# Antibody variants against a rhodanese domain-containing protein

The target is a rhodanese domain-containing protein: MKTSNQLVDEAKSKIKEISIQDLKSKSSNPHIILIDIREPDEYQAGYIEHAVNMPRGVLEMRIHQHPSVLQHCDTLVALEALSQHEIYLICRSGGRSALAALSLQNMGFPHVFSIAGGMQAWQDANFPIVQ

The starting antibody Fv, with each chain numbered sequentially, is: VH: QVQLVQSGAEVKKPGSSVKVSCKASGGSFTDSVFHWVRQAPGQGLEYLGYIFTILNRRNYNEKFKGRVTITADKSTSTAYMELSSLRSEDTAVYYCARENPYRPGNTFNYWGQGTMVTVSS VL: DVVMTQSPLSLPVTLGQPASISCRSSQSLVENFGINYLYWFQQRPGQSPRRLIYKASELSSGVPDRFSGSGSGTDFTLKISRVEAEDVGVYYCMQSIQIPFTFGQGTKLEIK

Predicted complex (target, then binder):
Amino acid sequence: MKTSNQLVDEAKSKIKEISIQDLKSKSSNPHIILIDIREPDEYQAGYIEHAVNMPRGVLEMRIHQHPSVLQHCDTLVALEALSQHEIYLICRSGGRSALAALSLQNMGFPHVFSIAGGMQAWQDANFPIVQ
Amino acid sequence: QVQLVQSGAEVKKPGSSVKVSCKASGGSFTDSVFHWVRQAPGQGLEYLGYIFTILNRRNYNEKFKGRVTITADKSTSTAYMELSSLRSEDTAVYYCARENPYRPGNTFNYWGQGTMVTVSS
Amino acid sequence: DVVMTQSPLSLPVTLGQPASISCRSSQSLVENFGINYLYWFQQRPGQSPRRLIYKASELSSGVPDRFSGSGSGTDFTLKISRVEAEDVGVYYCMQSIQIPFTFGQGTKLEIK
């Protein structure tokens, strides 16, 4: 039996993390895709500009519907196009996003990052949010 | 073959605005990023900003925020850059350039021919 | 902003001789996946810039193989193995790791 912390630590050993400072410096670049995997009410209470909300529970099933690839009707074509982007996942504290990053890697996404410390760290640093 | 054809040279008075067009052909317009760069006579290159057409996502060099507006018209496959409150130091050749956002690290492969904008009283 | 510093700014070269241009960035241009967001452009007199190199070392289509790029992180070099008359122009490095994208000051290559 594994605790949630043990599961998250295991995922973190297999995925890439970046800091909120690194995210802040890079988030304006057009090839960066930021996905907020919190629940809709968490997202509506404040999010990072340009972040698209895709709750953790439906992420794998819905990611091909990201606005950047909506011109592709075929799911596999949309996934392949999306996989060319650098994909950044943010949640509240970095746990859910680490698990989600591992799941996307198993789907074949080669460039996925989990944001260490999540929205908590972002807000504690007084970085900009939108509502 | 991707081609970017820009609008013709313009002469403007200080305080006015200019809108430069960049018509794209030979590639997908809807899933492209269009960048704008300028070059004052005898000087280097300076970045203005971009539009990612399908997302309608725009980002501007902070130096020009408030004066620059970048837009796109899908029906004519044309990107636009508008610079307001023109000053003599805005005299430059303005270039558009295209990025395929699905290929990180592979931008500015295609450039327009440039549009000379002269600001004089 | 990322500051891009080129040297030399003026580069007189004898035809057929090698040329080398240095570019330094104020911060690393490499991501965790090994991509260097560094480009080299050539601008011939009276023309639009033309991309020579992307990802620090990848040669753009249609660019002669006498051009090569090297370096990683913060230090980058453009080399021309044998300079030809058509190589006259100004060379710029550029970073695309963050907005605003920034260019070096330019290196004017001339045949002496």
């Amino acid at each position: 039996m594994k605790t949630s912390n043990q599961l998250v630590d295991e995922a973190k050993s297999k995925i890439k993390e970046i800091s909120i400072q690194d995210l802040k410096s890079k988030s304006s670049n057009p090839h960066i895709i930021l996905i907020d995997i919190r629940e809709p009410d968490e997202y509506q209470a404040g999010y990072i500009e340009h972040a698209v909300n895709m709750p953790r529970g439906v992420l794998e099933m819905r990611i091909h519907q990201h606005p950047s690839v909506l011109q592709h009707c075929d799911t596999l074509v949309a996934l392949e196009a999306l996989s060319q982007h650098e994909i950044y996942l943010i949640c509240r504290s970095g746990g859910r996003s680490a698990l989600a990053a591992l799941s996307l890697q198993n789907m074949g996404f080669p460039h996925v990052f989990s944001i260490a410390g999540g929205m908590q760290a972002w807000q504690d640093a007084n970085f900009p949010i939108v509502q | 073959q991707v081609q970017l054809v820009q609008s013709g040279a313009e002469v403007k008075k200080p305080g006015s605005s200019v809108k430069v067009s960049c018509k794209a052909s030979g590639g997908s317009f809807t899933d492209s990023v269009f960048h704008w760069v300028r070059q004052a006579p005898g000087q280097g290159l300076e970045y203005l900003g971009y539009i990612f057409t399908i997302l309608n996502r725009r980002n501007y060099n902070e130096k020009f925020k408030g004066r620059v507006t970048i837009t796109a018209d899908k029906s004519t496959s044309t990107a636009y850059m508008e610079l307001s409150s023109l000053r003599s130091e805005d005299t430059a050749v303005y270039y558009c350039a295209r990025e395929n956002p699905y290929r990180p690290g592979n931008t500015f492969n295609y450039w327009g021919q440039g549009t000379m904008v002269t600001v004089s009283s | 902003d990322v500051v891009m510093t080129q040297s030399p700014l003026s580069l007189p070269v004898t035809l057929g001789q090698p040329a080398s241009i240095s570019c330094r960035s104020s911060q690393s241009l490499v991501e965790n996946f090994g991509i260097n967001y560094l480009y080299w452009f050539q601008q011939r007199p009276g023309q639009s810039p033309r991309r020579l190199i992307y990802k620090a070392s990848e040669l753009s289509s249609g660019v002669p193989d006498r051009f090569s790029g090297s370096g990683s992180g913060t230090d980058f070099t453009l080399k021309i193995s044998r300079v030809e008359a058509e190589d006259v122009g100004v060379y710029y490095c550029m970073q695309s790791i963050q907005i605003p994208f920034t260019f070096g000051q330019g290196t004017k290559l001339e045949i002496k």

All structures and binding outcomes here are computational predictions, and none has been measured.

## Heavy Tyr50His, light Glu31Asp and light Ile97Trp

Problem: With the starting design as the parent, what do heavy Tyr50His, light Glu31Asp and light Ile97Trp do together?

Solution: They are predicted to destabilize the complex severely, so the parent stays. In the parent, heavy Tyr50 hydrogen-bonds to the backbone of target Ser28 and rests against target Pro30. Light Glu31 forms a salt bridge with target Lys26, and the backbone of light Ile97 bonds to target Asn29. The variant cannot be placed reliably on the target, and no single edit can be blamed.

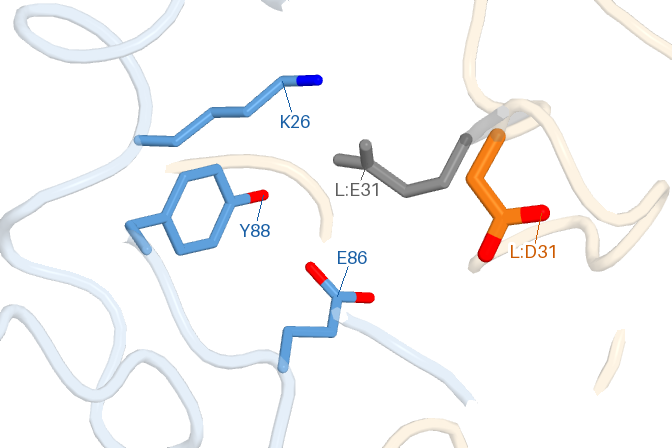
Light Glu31Asp, overlaid on the parent's pose, with the old side chain in gray, the new one in orange and target Lys26, Glu86 and Tyr88 in blue. Each close-up shows one of several predicted models, with close polar atoms joined by dashes; only those that persist from model to model count as bonds in the text.

## Light Glu31Lys

Problem: What happens when light Glu31Lys reverses a charge in CDR-L1?

Solution: The edit is expected to hurt badly and is dropped. Light Glu31 lies near both target Lys26, which attracts it, and target Glu86, which repels it. A long, positive side chain may be unwelcome beside target Lys26, although the variant yields no dependable bound structure to confirm this.

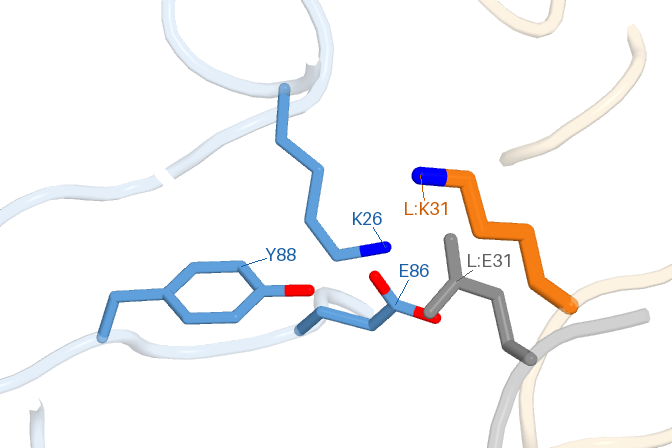
Light Glu31Lys beside target Lys26, Glu86 and Tyr88.

## Heavy Val33Ile, heavy Pro101Tyr and light Glu31Ser

Problem: How does a variant with heavy Val33Ile, heavy Pro101Tyr and light Glu31Ser fare?

Solution: It is predicted to boost binding greatly and becomes the parent. Heavy Ile33 keeps valine's contact with target Pro30 and also reaches target His31. In CDR-H3, heavy Pro101 only grazes the surface, whereas tyrosine lies against target His31, Ser68 and His85. Nearby, heavy Glu99 gains a hydrogen bond to target His31.

Light Ser31 gives up the salt bridge but removes a negative charge beside target Glu86. Fuller packing and less repulsion plausibly outweigh a few contacts lost elsewhere, though the edits' shares cannot be separated.

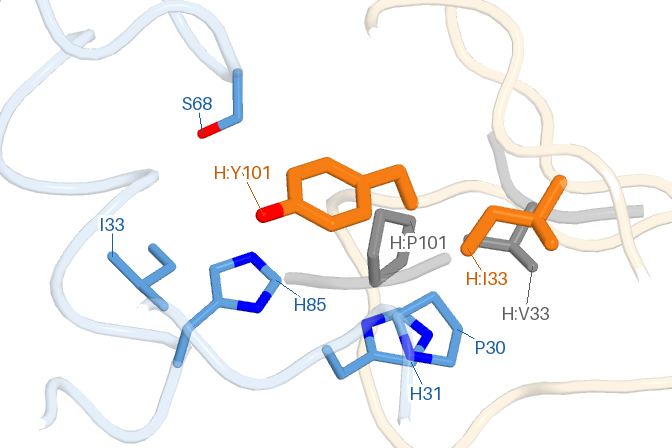
Heavy Pro101Tyr and Val33Ile with target Pro30, His31, Ser68 and His85.

## Heavy Arg57Trp, heavy Tyr102Ile and light Phe33Val

Problem: What follows from combining heavy Arg57Trp, heavy Tyr102Ile and light Phe33Val?

Solution: Predicted binding is about the same, and the parent is kept. Heavy Trp57 still touches target His50 but lacks arginine's hydrogen bond. Heavy Ile102 loses tyrosine's bonds to target Ser68 and Gln71. Light Val33 keeps contact with target His111 and exchanges target Pro110 for Glu86 and Phe113. Gains may offset losses, or these contacts may matter little.

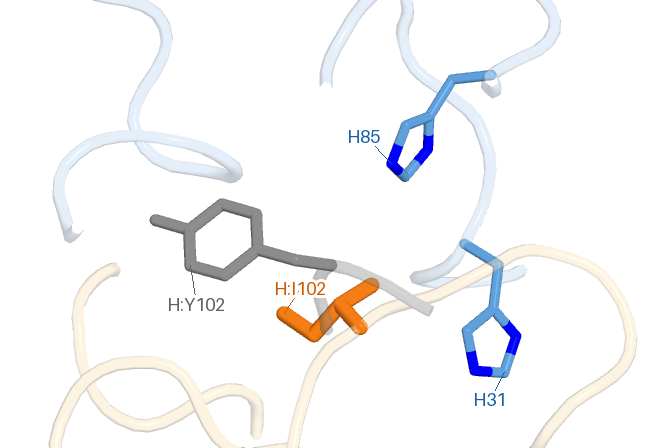
Heavy Tyr102Ile near target His31 and His85, with the parent overlaid on the variant's pose.

## Light Ser96Arg

Problem: What is the effect of light Ser96Arg in CDR-L3?

Solution: It is predicted to diminish binding sharply and is not kept. Light Ser96 bonds to target Asn29 through its backbone. Arginine has the same backbone, so its bulk or charge is the likelier difficulty, but the variant's position on the target is too uncertain to tell.

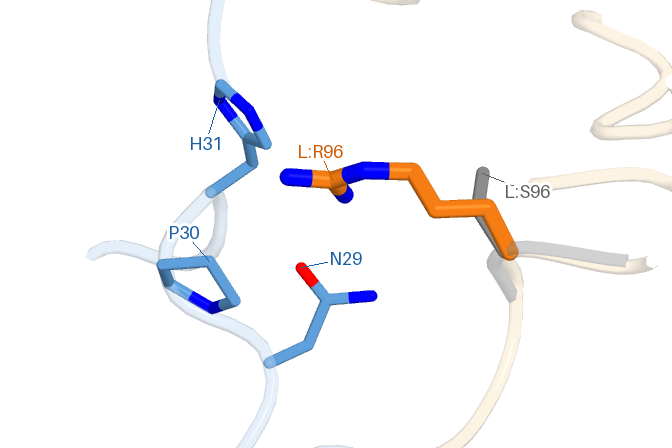
Light Ser96Arg, overlaid on the parent's pose, near target Asn29, Pro30 and His31.

## Heavy Tyr102Asn

Problem: What does heavy Tyr102Asn do on its own?

Solution: It is expected to make little difference, so the parent stands. Heavy Tyr102 hydrogen-bonds to target Gln71 and the backbone of target Ser68, and it touches target His72 and Ala81. Asparagine makes no lasting contact. The tyrosine therefore seems to contribute less than its contacts suggest.

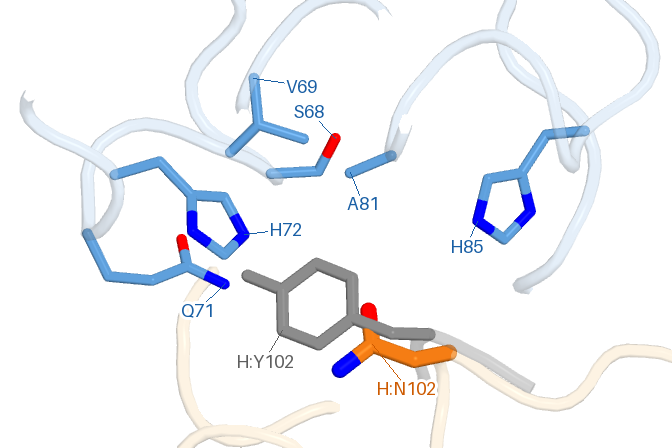
Heavy Tyr102Asn with target Ser68, Gln71, His72 and Ala81.

## Light Phe33Leu

Problem: How does the complex respond when light Phe33Leu replaces a ring with a branched side chain?

Solution: Its predicted stability hardly changes, and the edit is left behind. Light Phe33 sits against target Pro110 and His111, while leucine meets target His85, Glu86 and His111. One set of packing contacts replaces another, suggesting that this position does not need an aromatic ring.

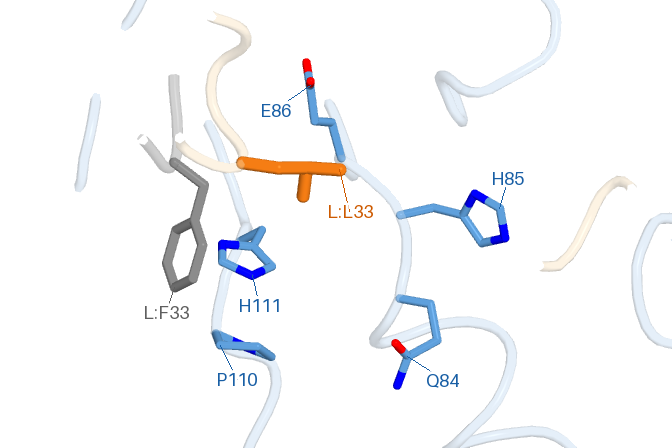
Light Phe33Leu beside target His85, Glu86, Pro110 and His111.

## Light Asn32Met

Problem: What does light Asn32Met do at the neighboring position?

Solution: It is predicted to destabilize the complex, so asparagine stays. Light Asn32 hydrogen-bonds to target Asp22 and Tyr88, and through its backbone to target Glu86. Methionine touches target Lys16 and Phe113 but makes none of these bonds. The site appears to suit a small amide, which can both donate and accept hydrogen bonds.

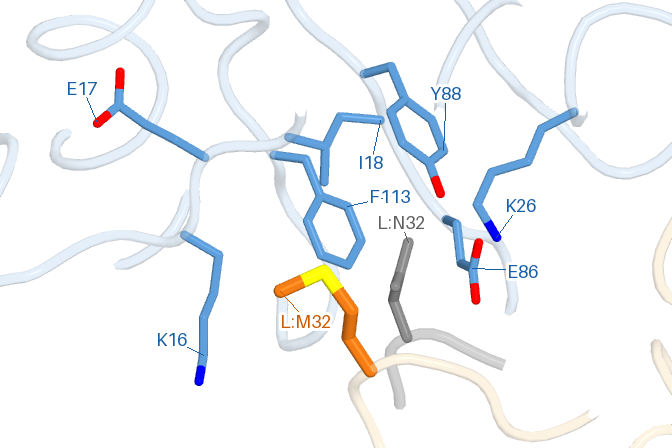
Light Asn32Met among target Lys16, Glu86, Tyr88 and Phe113.

## Heavy Arg57Asn, Tyr101Ser and Pro104Tyr

Problem: What comes of making heavy Arg57Asn, Tyr101Ser and Pro104Tyr at once?

Solution: The combination is expected to hurt greatly and is discarded. In the parent, heavy Arg57 bonds to target His50, while heavy Tyr101 and Pro104 both press against target His31 and His85. Shrinking one of this pair and enlarging the other could spoil that fit. With simultaneous edits and no trustworthy bound model, the cause remains open.

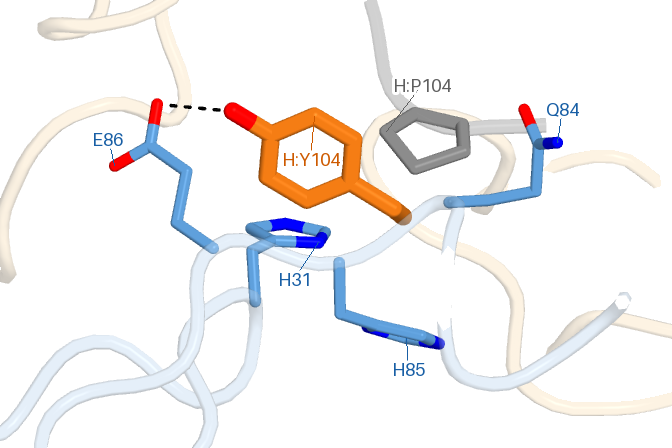
Heavy Pro104Tyr with target His31, Gln84, His85 and Glu86.

## Heavy Tyr50Phe, light Ser31Lys and light Ile97Asn

Problem: How do heavy Tyr50Phe, light Ser31Lys and light Ile97Asn compare with the parent?

Solution: Together they are predicted to diminish binding, and none is kept. Heavy Phe50 still covers target Pro30 but has no hydroxyl to bond to the backbone of target Ser28. Light Ser31 brushes target Glu86, whereas lysine finds no stable partner, and neighboring light Asn32 loses its bonds to target Asp22 and Tyr88. Light Asn97 preserves the backbone bond to target Asn29. The lost hydrogen bonds are a plausible shared cause.

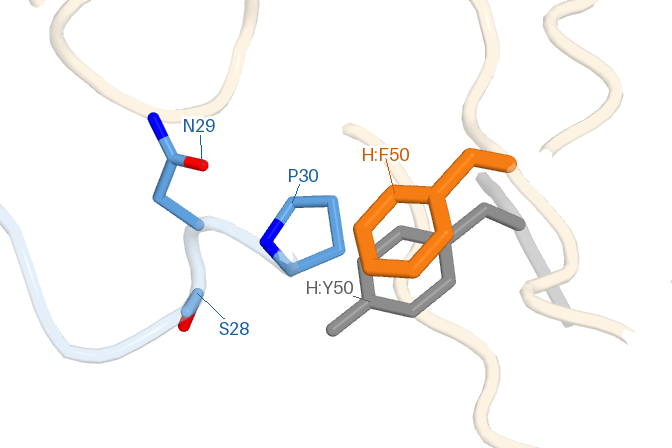
Heavy Tyr50Phe beside target Ser28, Asn29 and Pro30.

## Heavy Tyr101Ile, light Phe33Leu and light Ser96Gly

Problem: What happens with heavy Tyr101Ile, light Phe33Leu and light Ser96Gly?

Solution: The variant is expected neither to help nor to hurt, and the parent remains. Heavy Ile101 loses tyrosine's packing on target His31, Ser68 and His85, though its backbone bonds to the last of these. Light Leu33 meets target Glu86, His111 and Phe113, and light Gly96 retains the backbone bond to target Asn29. New contacts from heavy Phe52 and light Ile99 to target Pro30 may compensate for the losses.

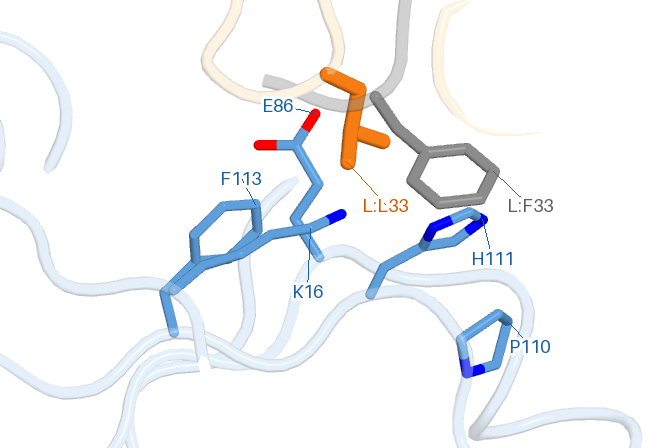
Light Phe33Leu with target Glu86, Pro110, His111 and Phe113.

## Heavy Ile33Leu

Problem: What does heavy Ile33Leu, a swap between isomers in CDR-H1, do?

Solution: It is predicted to destabilize the complex, so isoleucine is retained. Both side chains touch target Pro30 and His31, and the contacts do not explain the difference. Isoleucine branches closer to the backbone, which may fit this spot better.

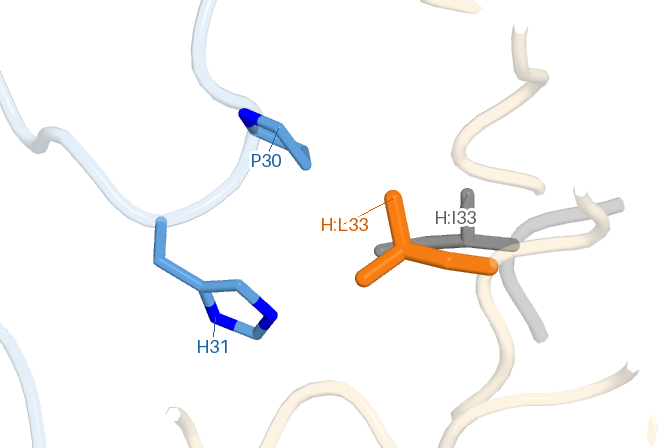
Heavy Ile33Leu against target Pro30 and His31.

## Heavy Phe52Val

Problem: How does heavy Phe52Val in CDR-H2 fare?

Solution: The edit is predicted to stabilize the complex, and this variant becomes the parent. Phenylalanine leans on target Ser68, whereas valine meets target Pro30. Heavy Arg57 gains hydrogen bonds to the target backbone at Pro30 and Ile32, and heavy Tyr50 gains contact with target Asn29, although light Ser96 loses its bond there. The smaller side chain may let the loop settle closer to this stretch of the target.

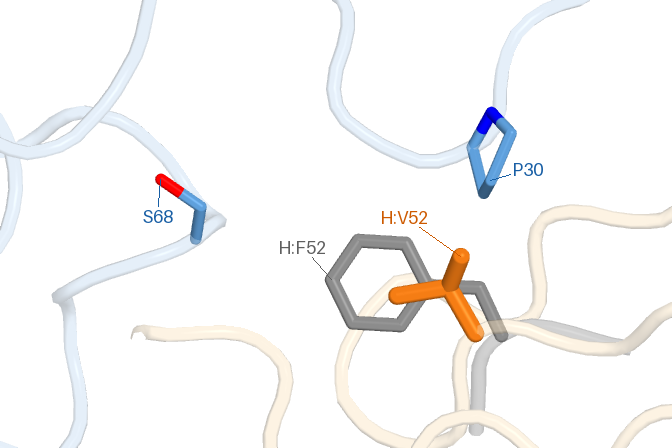
Heavy Phe52Val with target Pro30 and Ser68.

## Light Phe33Ser

Problem: What happens when light Phe33Ser puts a small polar residue in place of the ring?

Solution: It is expected to help and is carried into the parent. Before the edit, light Phe33 spreads over target Lys16, Glu86, Pro110, His111 and Phe113. Serine touches only target Glu86 and His111, but it hydrogen-bonds to that glutamate through both backbone and side chain. A hydroxyl probably suits this acidic neighbor better than a nonpolar group, consistent with leucine's earlier lack of effect.

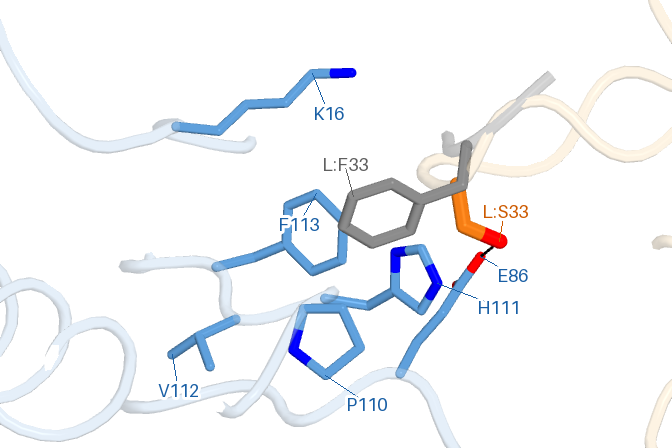
Light Phe33Ser among target Lys16, Glu86, Pro110, His111 and Phe113.

## Heavy Val52Lys

Problem: What is the result of introducing a charge with heavy Val52Lys?

Solution: Binding is predicted to diminish, and valine stays. Lysine replaces packing against target Pro30 with a hydrogen bond to its backbone, and heavy Arg57 gains bonds too. However, heavy Ile33, Tyr50 and Leu55 lose contact with target His31, Asn29 and Ser68, respectively. The added polar contacts apparently do not repay the looser packing.

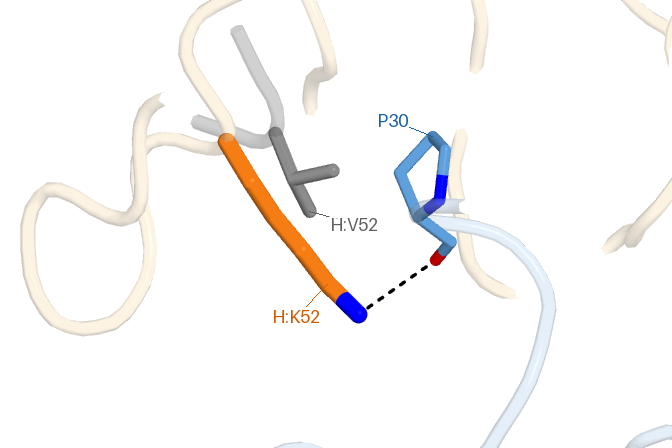
Heavy Val52Lys beside target Pro30.

## Light Ser31Arg

Problem: How does light Ser31Arg affect the complex?

Solution: It is expected to hurt, so the parent is unchanged. Light Ser31 hydrogen-bonds to target Glu86 in this parent. Arginine forms a salt bridge with that residue but also lies against the positive target Lys26, and light Ile99 loses its contacts with target Asn29 and Pro30. Crowding or repulsion may cost more than the salt bridge provides.

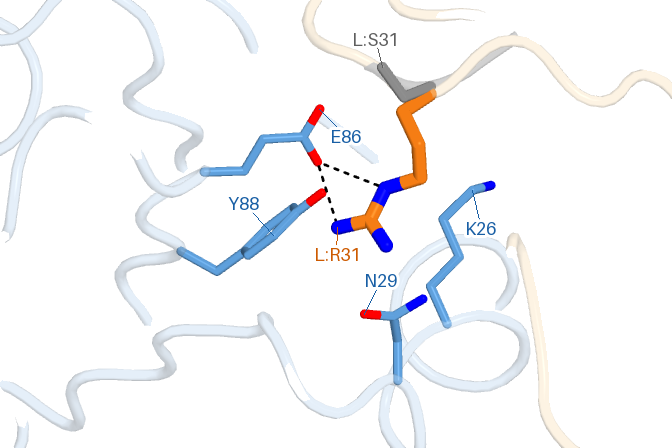
Light Ser31Arg with target Lys26, Asn29, Glu86 and Tyr88.

## Heavy Arg57Trp, Asn100Glu and Tyr102Leu

Problem: What do heavy Arg57Trp, Asn100Glu and Tyr102Leu do in combination?

Solution: They are predicted to destabilize the complex and are set aside. Heavy Trp57 stays against target His50 but loses the bonds to the target backbone at Pro30 and Ile32. Heavy Asn100 only skims target His31, and glutamate holds no contact. Heavy Leu102 gives up the bonds to target Ser68 and Gln71, while heavy Tyr101 loses packing on target His31. Since heavy position 102 tolerates asparagine in an earlier parent, the other losses may matter more, but this variant isolates none.

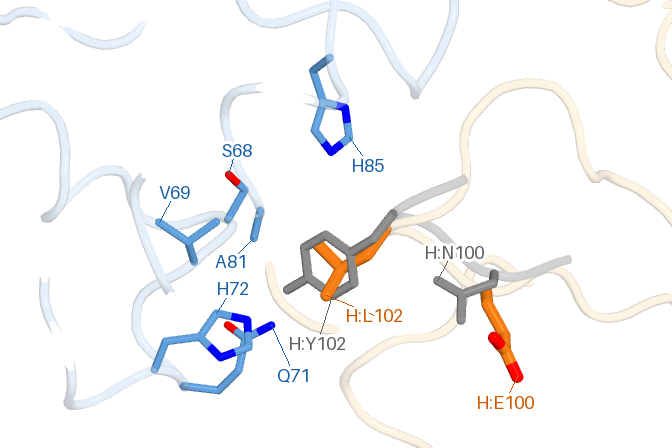
Heavy Tyr102Leu and Asn100Glu with target Ser68, Gln71, His72, Ala81 and His85.

## The overall best design

The best design carries heavy Val33Ile, Phe52Val and Pro101Tyr with light Glu31Ser and Phe33Ser, and it is predicted to bind far better than the start.

Its sequence is: VH: QVQLVQSGAEVKKPGSSVKVSCKASGGSFTDSIFHWVRQAPGQGLEYLGYIVTILNRRNYNEKFKGRVTITADKSTSTAYMELSSLRSEDTAVYYCARENYYRPGNTFNYWGQGTMVTVSS VL: DVVMTQSPLSLPVTLGQPASISCRSSQSLVSNSGINYLYWFQQRPGQSPRRLIYKASELSSGVPDRFSGSGSGTDFTLKISRVEAEDVGVYYCMQSIQIPFTFGQGTKLEIK

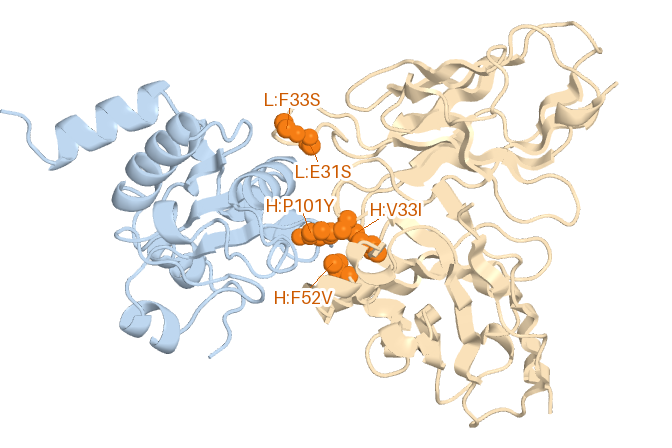
The whole final complex, with the target in pale blue, the binder in pale orange and the side chains that differ from the start as orange spheres.

## What this target wants from a binder

The predictions favor close packing around the target loop from Ser28 to His31. That means branched, nonpolar residues at heavy 33 and 52, best met here by isoleucine and valine. The favored design also places heavy Tyr101 and Pro104 against target His31 and His85, and bonds heavy Tyr50 and Arg57 to the target backbone, though these positions are varied only alongside others.

Around target Glu86, the predictions favor small hydrogen-bonding residues: light Ser31, Asn32 and Ser33. Light 96 appears best kept small, while heavy 102 seems tolerant despite its contacts.

The choices to avoid, as modelled, are long positive side chains at light 31, light 96 and heavy 52, methionine at light 32, and leucine at heavy 33.